The target is a DUF2750 domain-containing protein from Bacteroidota.

Target sequence: MSNKKVENILNLKASDRYAYLVRKVADFEQLFLISDKNGNYVTCGTEETKCIPVWPELDFAREFLNSDWRDFNVVMIELNIFLDWLDRLEMEGYFIGGFPNREFNAIVVKPNEMKSHLIFECSQYE

Starting minibinder sequence: GYTVVITITIFNGRLKVFVLVRPDDPALGTYEMWIIREPAADDAEVTVTVTIDKDGDVTVKVEVKN

The two are predicted to dock like this:
Amino acid sequence: MSNKKVENILNLKASDRYAYLVRKVADFEQLFLISDKNGNYVTCGTEETKCIPVWPELDFAREFLNSDWRDFNVVMIELNIFLDWLDRLEMEGYFIGGFPNREFNAIVVKPNEMKSHLIFECSQYE
Amino acid sequence: GYTVVITITIFNGRLKVFVLVRPDDPALGTYEMWIIREPAADDAEVTVTVTIDKDGDVTVKVEVKN
């Protein structure tokens, strides 16, 4: 991915980055998140708003391995598995942080809302 | 309106600011977050400015005075 394309996408507003995320995940049927060195998925936010950050492409997630999560790993997850996981995350009270930029700014959605957005987007490729 | 949650922590010379902006009516939009990290003395003066314009666009600024 070119540096110019990466910078243009990261400069989008959070709502536009979320739309990009949903479109790319529906199209490529995969997305990316970060796990710690023990294999646990990383969360951010507060006790009241526990958030799992996700990215549409490997390179975007890898930008965060240079500071707070230096020794962590980028993990790819298949869309079908992620959709099932969203049900469990909803029951556990988690949120999803859609495509954080360098300021770690992101749309925060409930898992069931994101599942609905992804299912709707997938229907556009029928 | 909007509900704004700001959490400020200074530990070991590092500042962490978490900001969550939440529309009071779910029909108005979704939640949005920021996590901002900067160096800071334990007794630093921290100013967090959250601006929400008429279109619902949010700007977050963090200033640190050690």

All structures here, and every rise, fall or tie in binding, were computed rather than measured.

The first mutant carried F18L, and the predicted call was that binding went up. On the binder's second strand, Phe18 had rested against Gly45 and Thr46 in a target loop, and the smaller leucine kept only Gly45. Meanwhile, the binder's Leu20 reached target Thr46, and its Tyr31 gained packing and a hydrogen bond with target Thr49. Removing the ring may have let these neighbors settle against the loop. This mutant became the current lead.

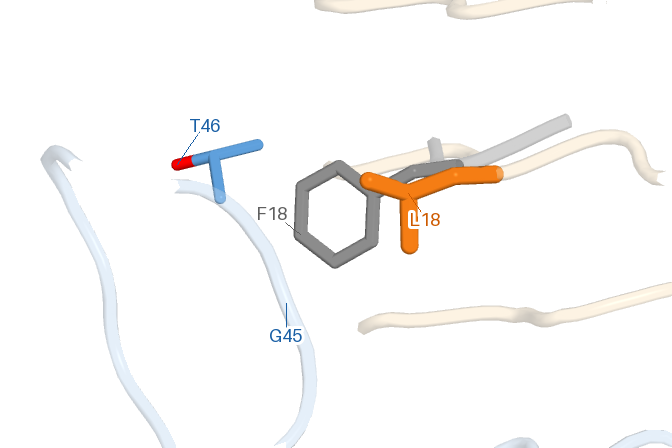
F18L beside target Gly45 and Thr46, with the old side chain in gray, the new one in orange and target residues in blue. Only one of the repeated predictions is pictured each time, with dashes for its possible hydrogen bonds; the description keeps to bonds found in a majority of the models.

Following Y31P/E32L/I35V, predicted binding was greatly reduced. In the lead, the binder's Tyr31 had touched target Thr49, Phe95 and Val108, Glu32 had hydrogen-bonded to target Asn105, and Ile35 had leaned on target Phe104. The mutant could not be placed reliably on the target, so there were no new contacts to show which mutation was responsible.

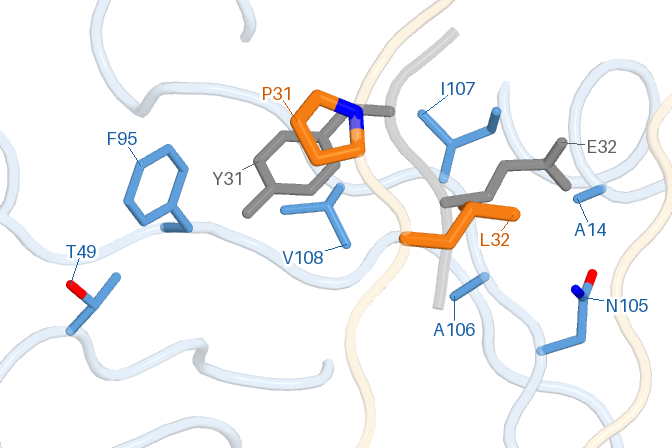
Y31P and E32L, with target residues including Ala14, Phe95, Asn105 and Val108.

Relative to the current lead, Y31L did not appreciably alter the modelled association. Leucine at this binder loop position gave up target Thr49 and Phe95 but kept both the packing and the backbone hydrogen bond with Val108. Elsewhere, binder Leu18 gained target Thr46, while binder Thr30 lost target Ile107. The aromatic ring seemed dispensable, perhaps because the backbone link mattered more. The lead kept its tyrosine.

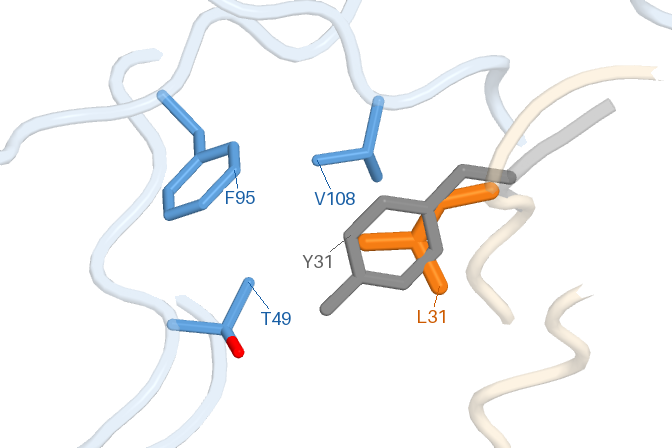
Y31L near target Thr49, Phe95 and Val108.

Once E32I was in the sequence, computed affinity was far lower. Glu32, on the binder's third strand, had lain against target Ala14 and Ile107 while hydrogen-bonding to Asn105. With isoleucine, no dependable bound structure emerged. An isoleucine side chain cannot form that bond, and it branches close to the backbone, so either lost polarity or an awkward shape could explain the damage.

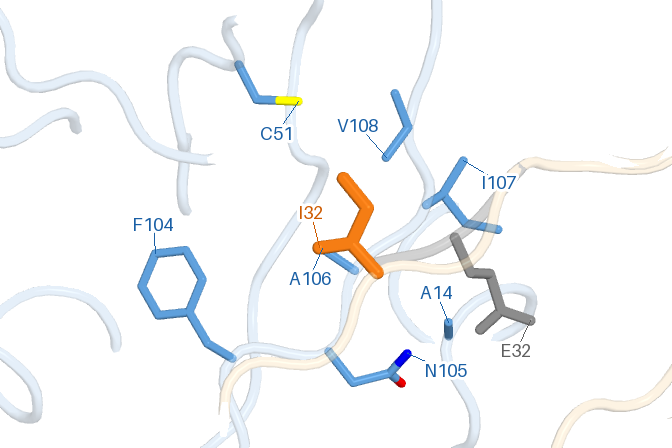
E32I laid onto the earlier design's pose, near target Ala14, Asn105 and Ile107.

The prediction for Y31R/E32R/M33L was that it weakened binding severely. The binder's Met33 had nestled among target Cys44, Cys51, Phe104, Ala106 and Val108, a largely nonpolar patch suited to a long, flexible side chain. Branched leucine might have fitted less well, but the mutant also reversed the charge at position 32 and added another positive charge next door. Its placement was too uncertain to separate these effects.

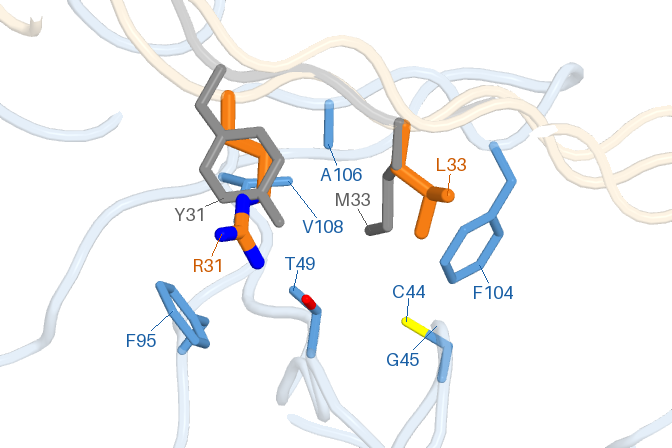
M33L and Y31R superimposed on the earlier design's pose, with target Cys44, Phe95, Phe104 and Val108.

Following T30S/Y31L/E32K, the binder was expected to hold the target much more weakly. Its Thr30 had touched target Ile107, and serine removed a methyl group there, although no trustworthy complex was available to show the consequence. Since Y31L alone had been tolerated, suspicion fell mainly on lysine, which replaced the glutamate's hydrogen-bond acceptor beside target Asn105 with a positively charged donor.

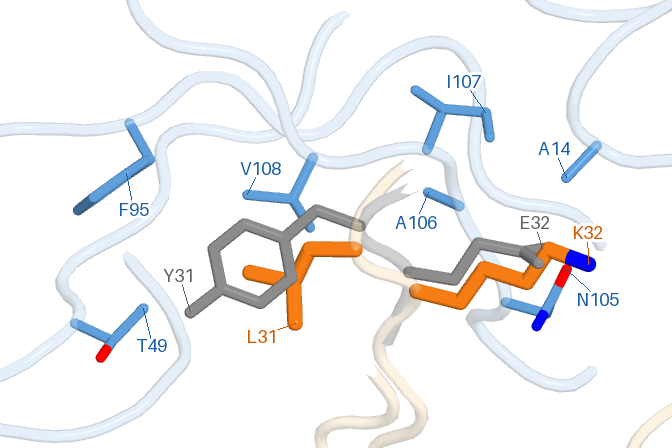
Y31L and E32K, with target Ala14, Thr49, Asn105 and Val108 among the residues shown.

For V5T/L18F/Y31P, the computed verdict was that binding went up. The restored Phe18 spread across target Gly45, Thr46 and Thr49. Pro31 shed the tyrosine's side-chain contacts but retained the backbone hydrogen bond with target Val108, as proline can through its carbonyl, and it may have stiffened the binder's loop. Position 5, on the first strand, made no lasting target contact as either valine or threonine.

Nearby, binder Thr7 met target Thr46, binder Lys16 hydrogen-bonded to the backbone of target Gly45, and binder Leu20 moved from target Thr46 to Val108. The binder's Ile35 lost a backbone bond to target Glu103. No single mutation could claim the gain, and all three passed into the new lead.

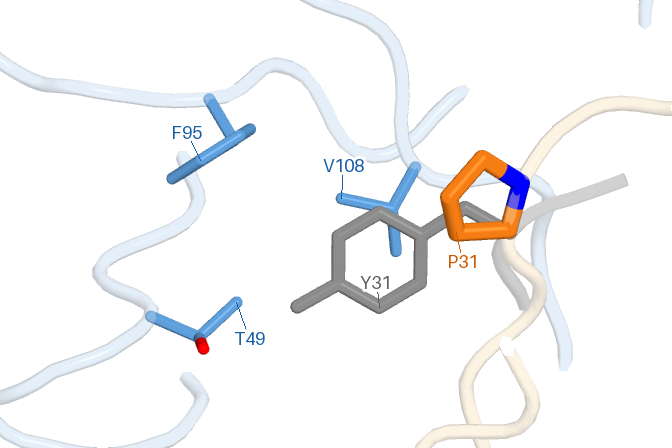
Y31P near target Thr49, Phe95 and Val108.

Following K16H/T30L/I35V, modelled binding was enhanced. In the binder's loop, Leu30 kept the threonine's contacts with target Ile107 and Val109 and extended to Tyr18 on a target helix, a reasonable setting for a greasy side chain. His16, on the second strand, lost the lysine's hydrogen bond and only grazed target Gly45. Val35, on the third, let go of target Cys44 but preserved packing and a backbone hydrogen bond with Phe104. The three were carried forward together in the current lead, their individual shares unknown.

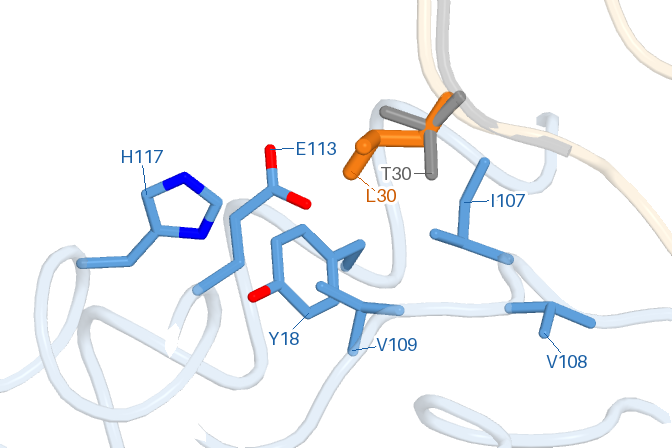
T30L with target Tyr18, Ile107, Val109 and nearby residues.

Against that lead, T7N/L20I/V35K sharply weakened the predicted association. The binder's Asn7 still touched target Thr46, but Ile20 contacted target Thr49 instead of Val108. Lys35 stayed against target Phe104 while losing the backbone hydrogen bond to it. Binder Phe18 also lost target Thr49, and binder Leu30 lost target Tyr18. A charged residue may have loosened the end of the strand pairing, though the other mutations could have contributed.

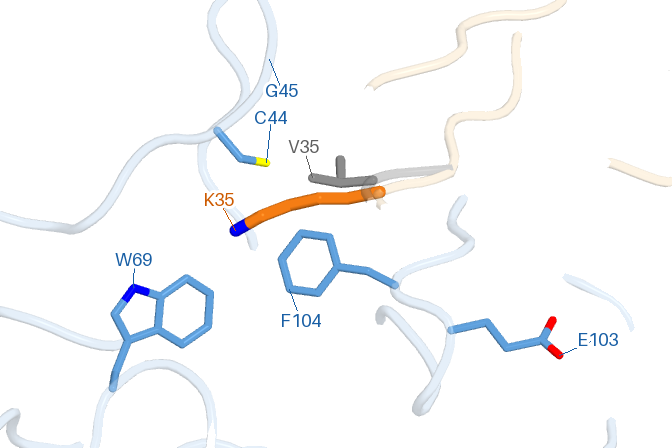
V35K among target Cys44, Gly45, Trp69, Glu103 and Phe104.

With F18T/V35R/R37Y in the sequence, expected affinity was much lower. Threonine offered far less surface than the binder's Phe18 had laid over the target loop, and arginine put a long, charged side chain where valine had met target Phe104. Binder Arg37 had only brushed target Cys44 and Asp68. The first two mutations looked the likelier culprits, but without a credible bound arrangement that remained an inference.

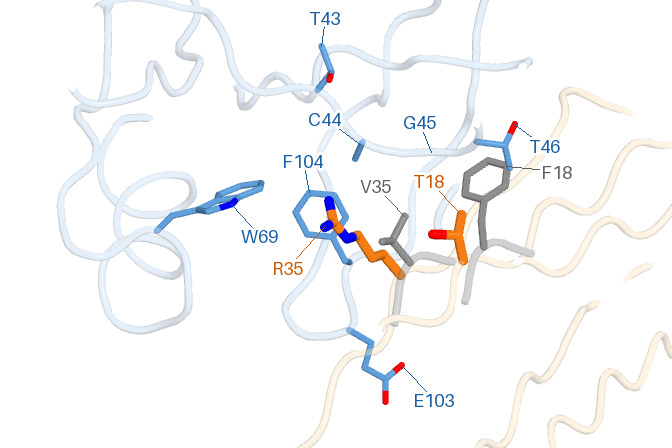
V35R and F18T, with target residues including Gly45, Thr46 and Phe104.

The forecast for T7N/L20Y/P31Y was a large loss of binding. In the lead, binder Thr7 had touched target Thr46, while Leu20 and Pro31 both engaged target Val108. The mutant's contacts could not be established. Tyrosine had been acceptable at position 31 in earlier leads, so crowding from another large ring at position 20 was plausible, as was a cost from Asn7.

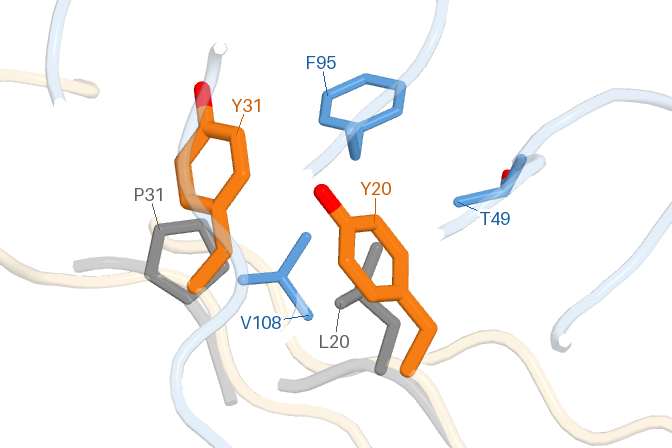
P31Y and L20Y near target Thr49, Phe95 and Val108.

Following V35M, the binder was predicted to bind more weakly. Methionine kept the valine's packing and backbone hydrogen bond with target Phe104 and also reached Cys44 and Gly45, so the contacts did not explain the decline. One possibility is that beta-branched residues such as valine support the third strand better. Val35 stayed in the lead.

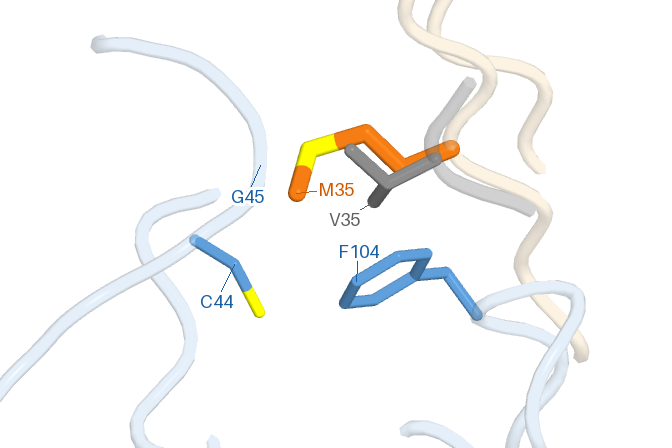
V35M beside target Cys44, Gly45 and Phe104.

The call for F18L/L30A/E32K was that computed binding went down steeply. The mutations shrank binder Phe18, which had covered the target loop, and Leu30, which had reached target Tyr18, while removing the glutamate that bonded to target Asn105. No convincing complex resulted. Leucine had already served at position 18, whereas every replacement of Glu32 had accompanied a large loss, making E32K the chief suspect.

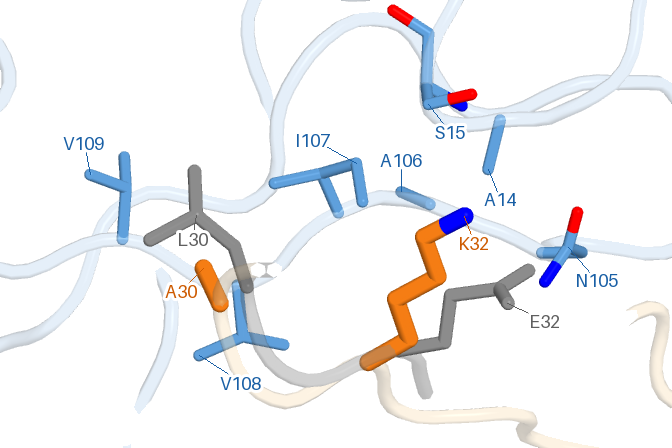
L30A and E32K laid onto the earlier design's pose, near target Ala14, Asn105, Ile107 and Val109.

Following L30A alone, predicted binding was essentially unaltered. Alanine held on to target Ile107 but fell short of Tyr18 and Val109. Other contacts appeared and may have compensated: binder Arg14 hydrogen-bonded to target Ser67, and binder Val35 and Arg37 met target Cys44 and Trp69, respectively. The tie cautioned against crediting Leu30 for the earlier gain, and the lead stayed as it was.

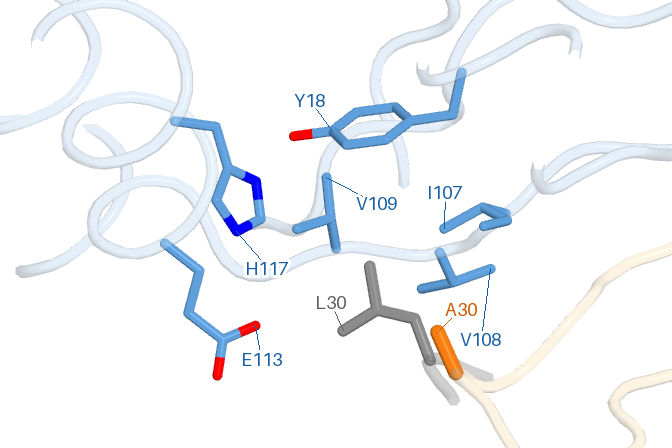
L30A with target Tyr18, Ile107, Val109 and their neighbors.

Compared with the current lead, L30M left the modelled association about the same. Methionine touched target Tyr18, Ile107 and Val109 just as leucine had, consistent with a surface that accepts nonpolar side chains of different shapes. Leu30 was retained.

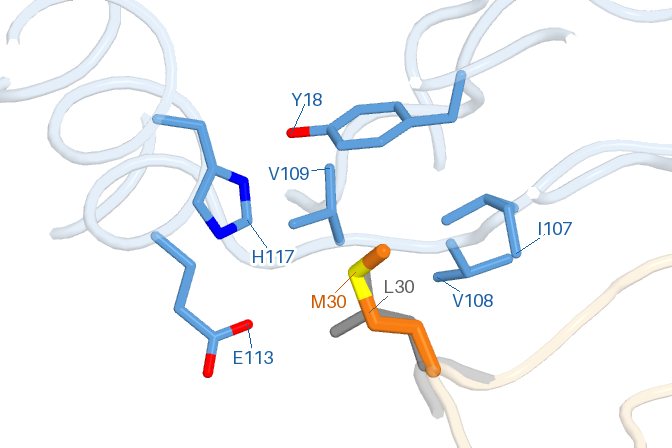
L30M beside target residues including Tyr18, Ile107 and Val109.

Once T7S/E32G/M33S was introduced, computed affinity fell a long way. Glycine removed the binder side chain that had met target Ala14 and Asn105, and it generally favors strands poorly. Serine was probably too small and polar to replace Met33 in the patch around target Cys51 and Ala106, while T7S trimmed the residue facing target Thr46. The mutant had no well-defined position on the target in which to check these ideas.

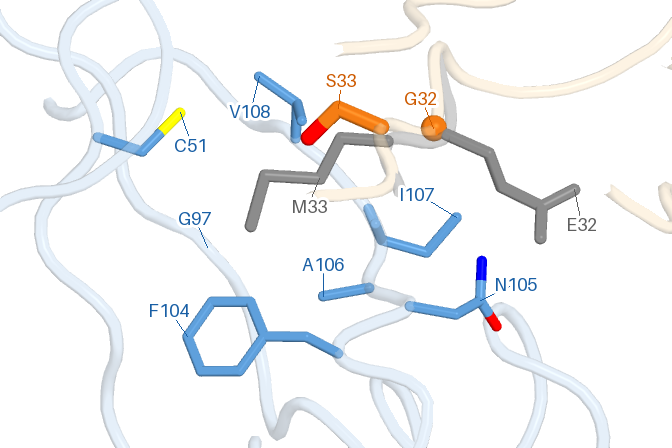
M33S and E32G overlaid on the earlier design's pose, with target Cys51, Phe104, Asn105 and Ala106.

The estimate for F18V/E32Q/M33R was that it weakened binding drastically. Arginine brought a charge to the binder position that had faced the target's nonpolar patch, and valine shortened the side chain over the target's Gly45 loop. Glutamine preserved roughly the shape of Glu32 and could still form hydrogen bonds, but in this company, and with no reliable structure, its own effect could not be read.

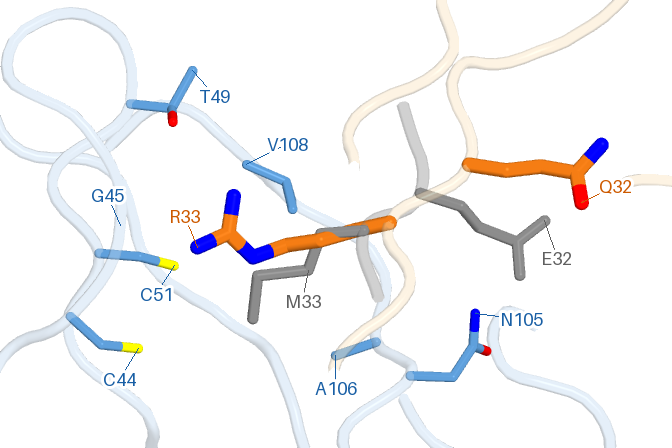
M33R and E32Q near target Cys44, Cys51, Asn105 and Val108.

Following F18L/L30R/M33Q, the binder was expected to bind far more weakly. Its placement was uncertain even though Glu32 remained. Glutamine is about as long as methionine, but its amide would probably be costly to bury near target Cys51, Phe104 and Val108. Earlier tolerance at binder positions 18 and 30 pointed toward M33Q, although arginine beside target Ile107 and Val109 was never tested alone.

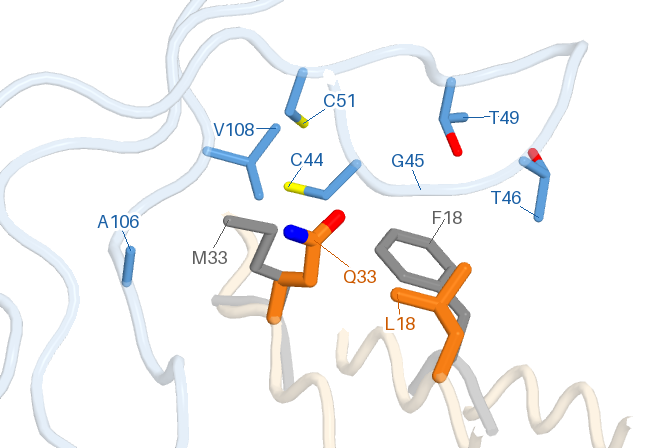
M33Q and F18L, with target residues including Gly45, Thr46, Cys51 and Ala106.

The best design overall was therefore the lead established by K16H/T30L/I35V. It differed from the start by V5T/K16H/T30L/Y31P/I35V, with position 18 back at phenylalanine. Its predicted binding was far better than the start's, and its interface was modelled with confidence.

Final sequence: GYTVTITITIFNGRLHVFVLVRPDDPALGLPEMWVIREPAADDAEVTVTVTIDKDGDVTVKVEVKN

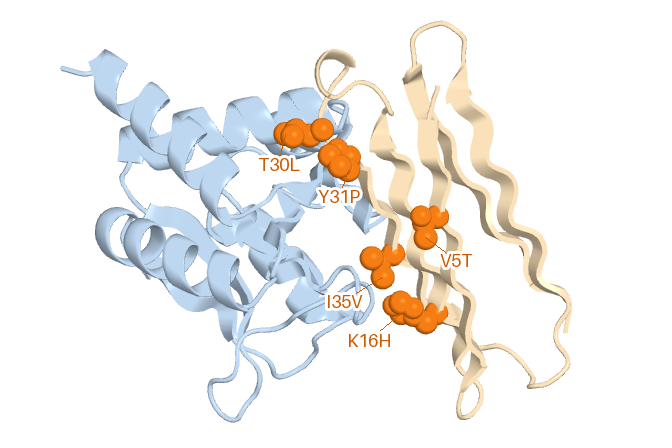
The whole final complex, with the target in pale blue, the binder in pale orange and side chains that differ from the start as orange spheres.

For this target, the predictions favor a binder whose residues 31 to 35 run along the target strand from Phe104 to Val108. Backbone hydrogen bonds join binder Pro31 to target Val108, Met33 to Ala106 and Val35 to Phe104, while binder Trp34 rests on target Asn105. The clearest side-chain preference is glutamate at position 32, hydrogen-bonded to Asn105. Every mutant that replaced it fared far worse, though only E32I did so in isolation. Position 33 appears to need a flexible, nonpolar methionine, with the caveat that it was only ever changed alongside other residues.

Around that core, the predictions favor valine or isoleucine at binder position 35, phenylalanine or leucine at 18 against the target loop, and keeping Thr7 and Leu20. The binder's loop is more forgiving, accepting leucine, methionine or alanine at 30 and proline, tyrosine or leucine at 31, depending on the surrounding sequence. The changes to avoid are replacing Glu32, putting polar or charged residues at 33, and placing long or charged side chains at 35, where even the extra contacts of methionine came with weaker predicted binding.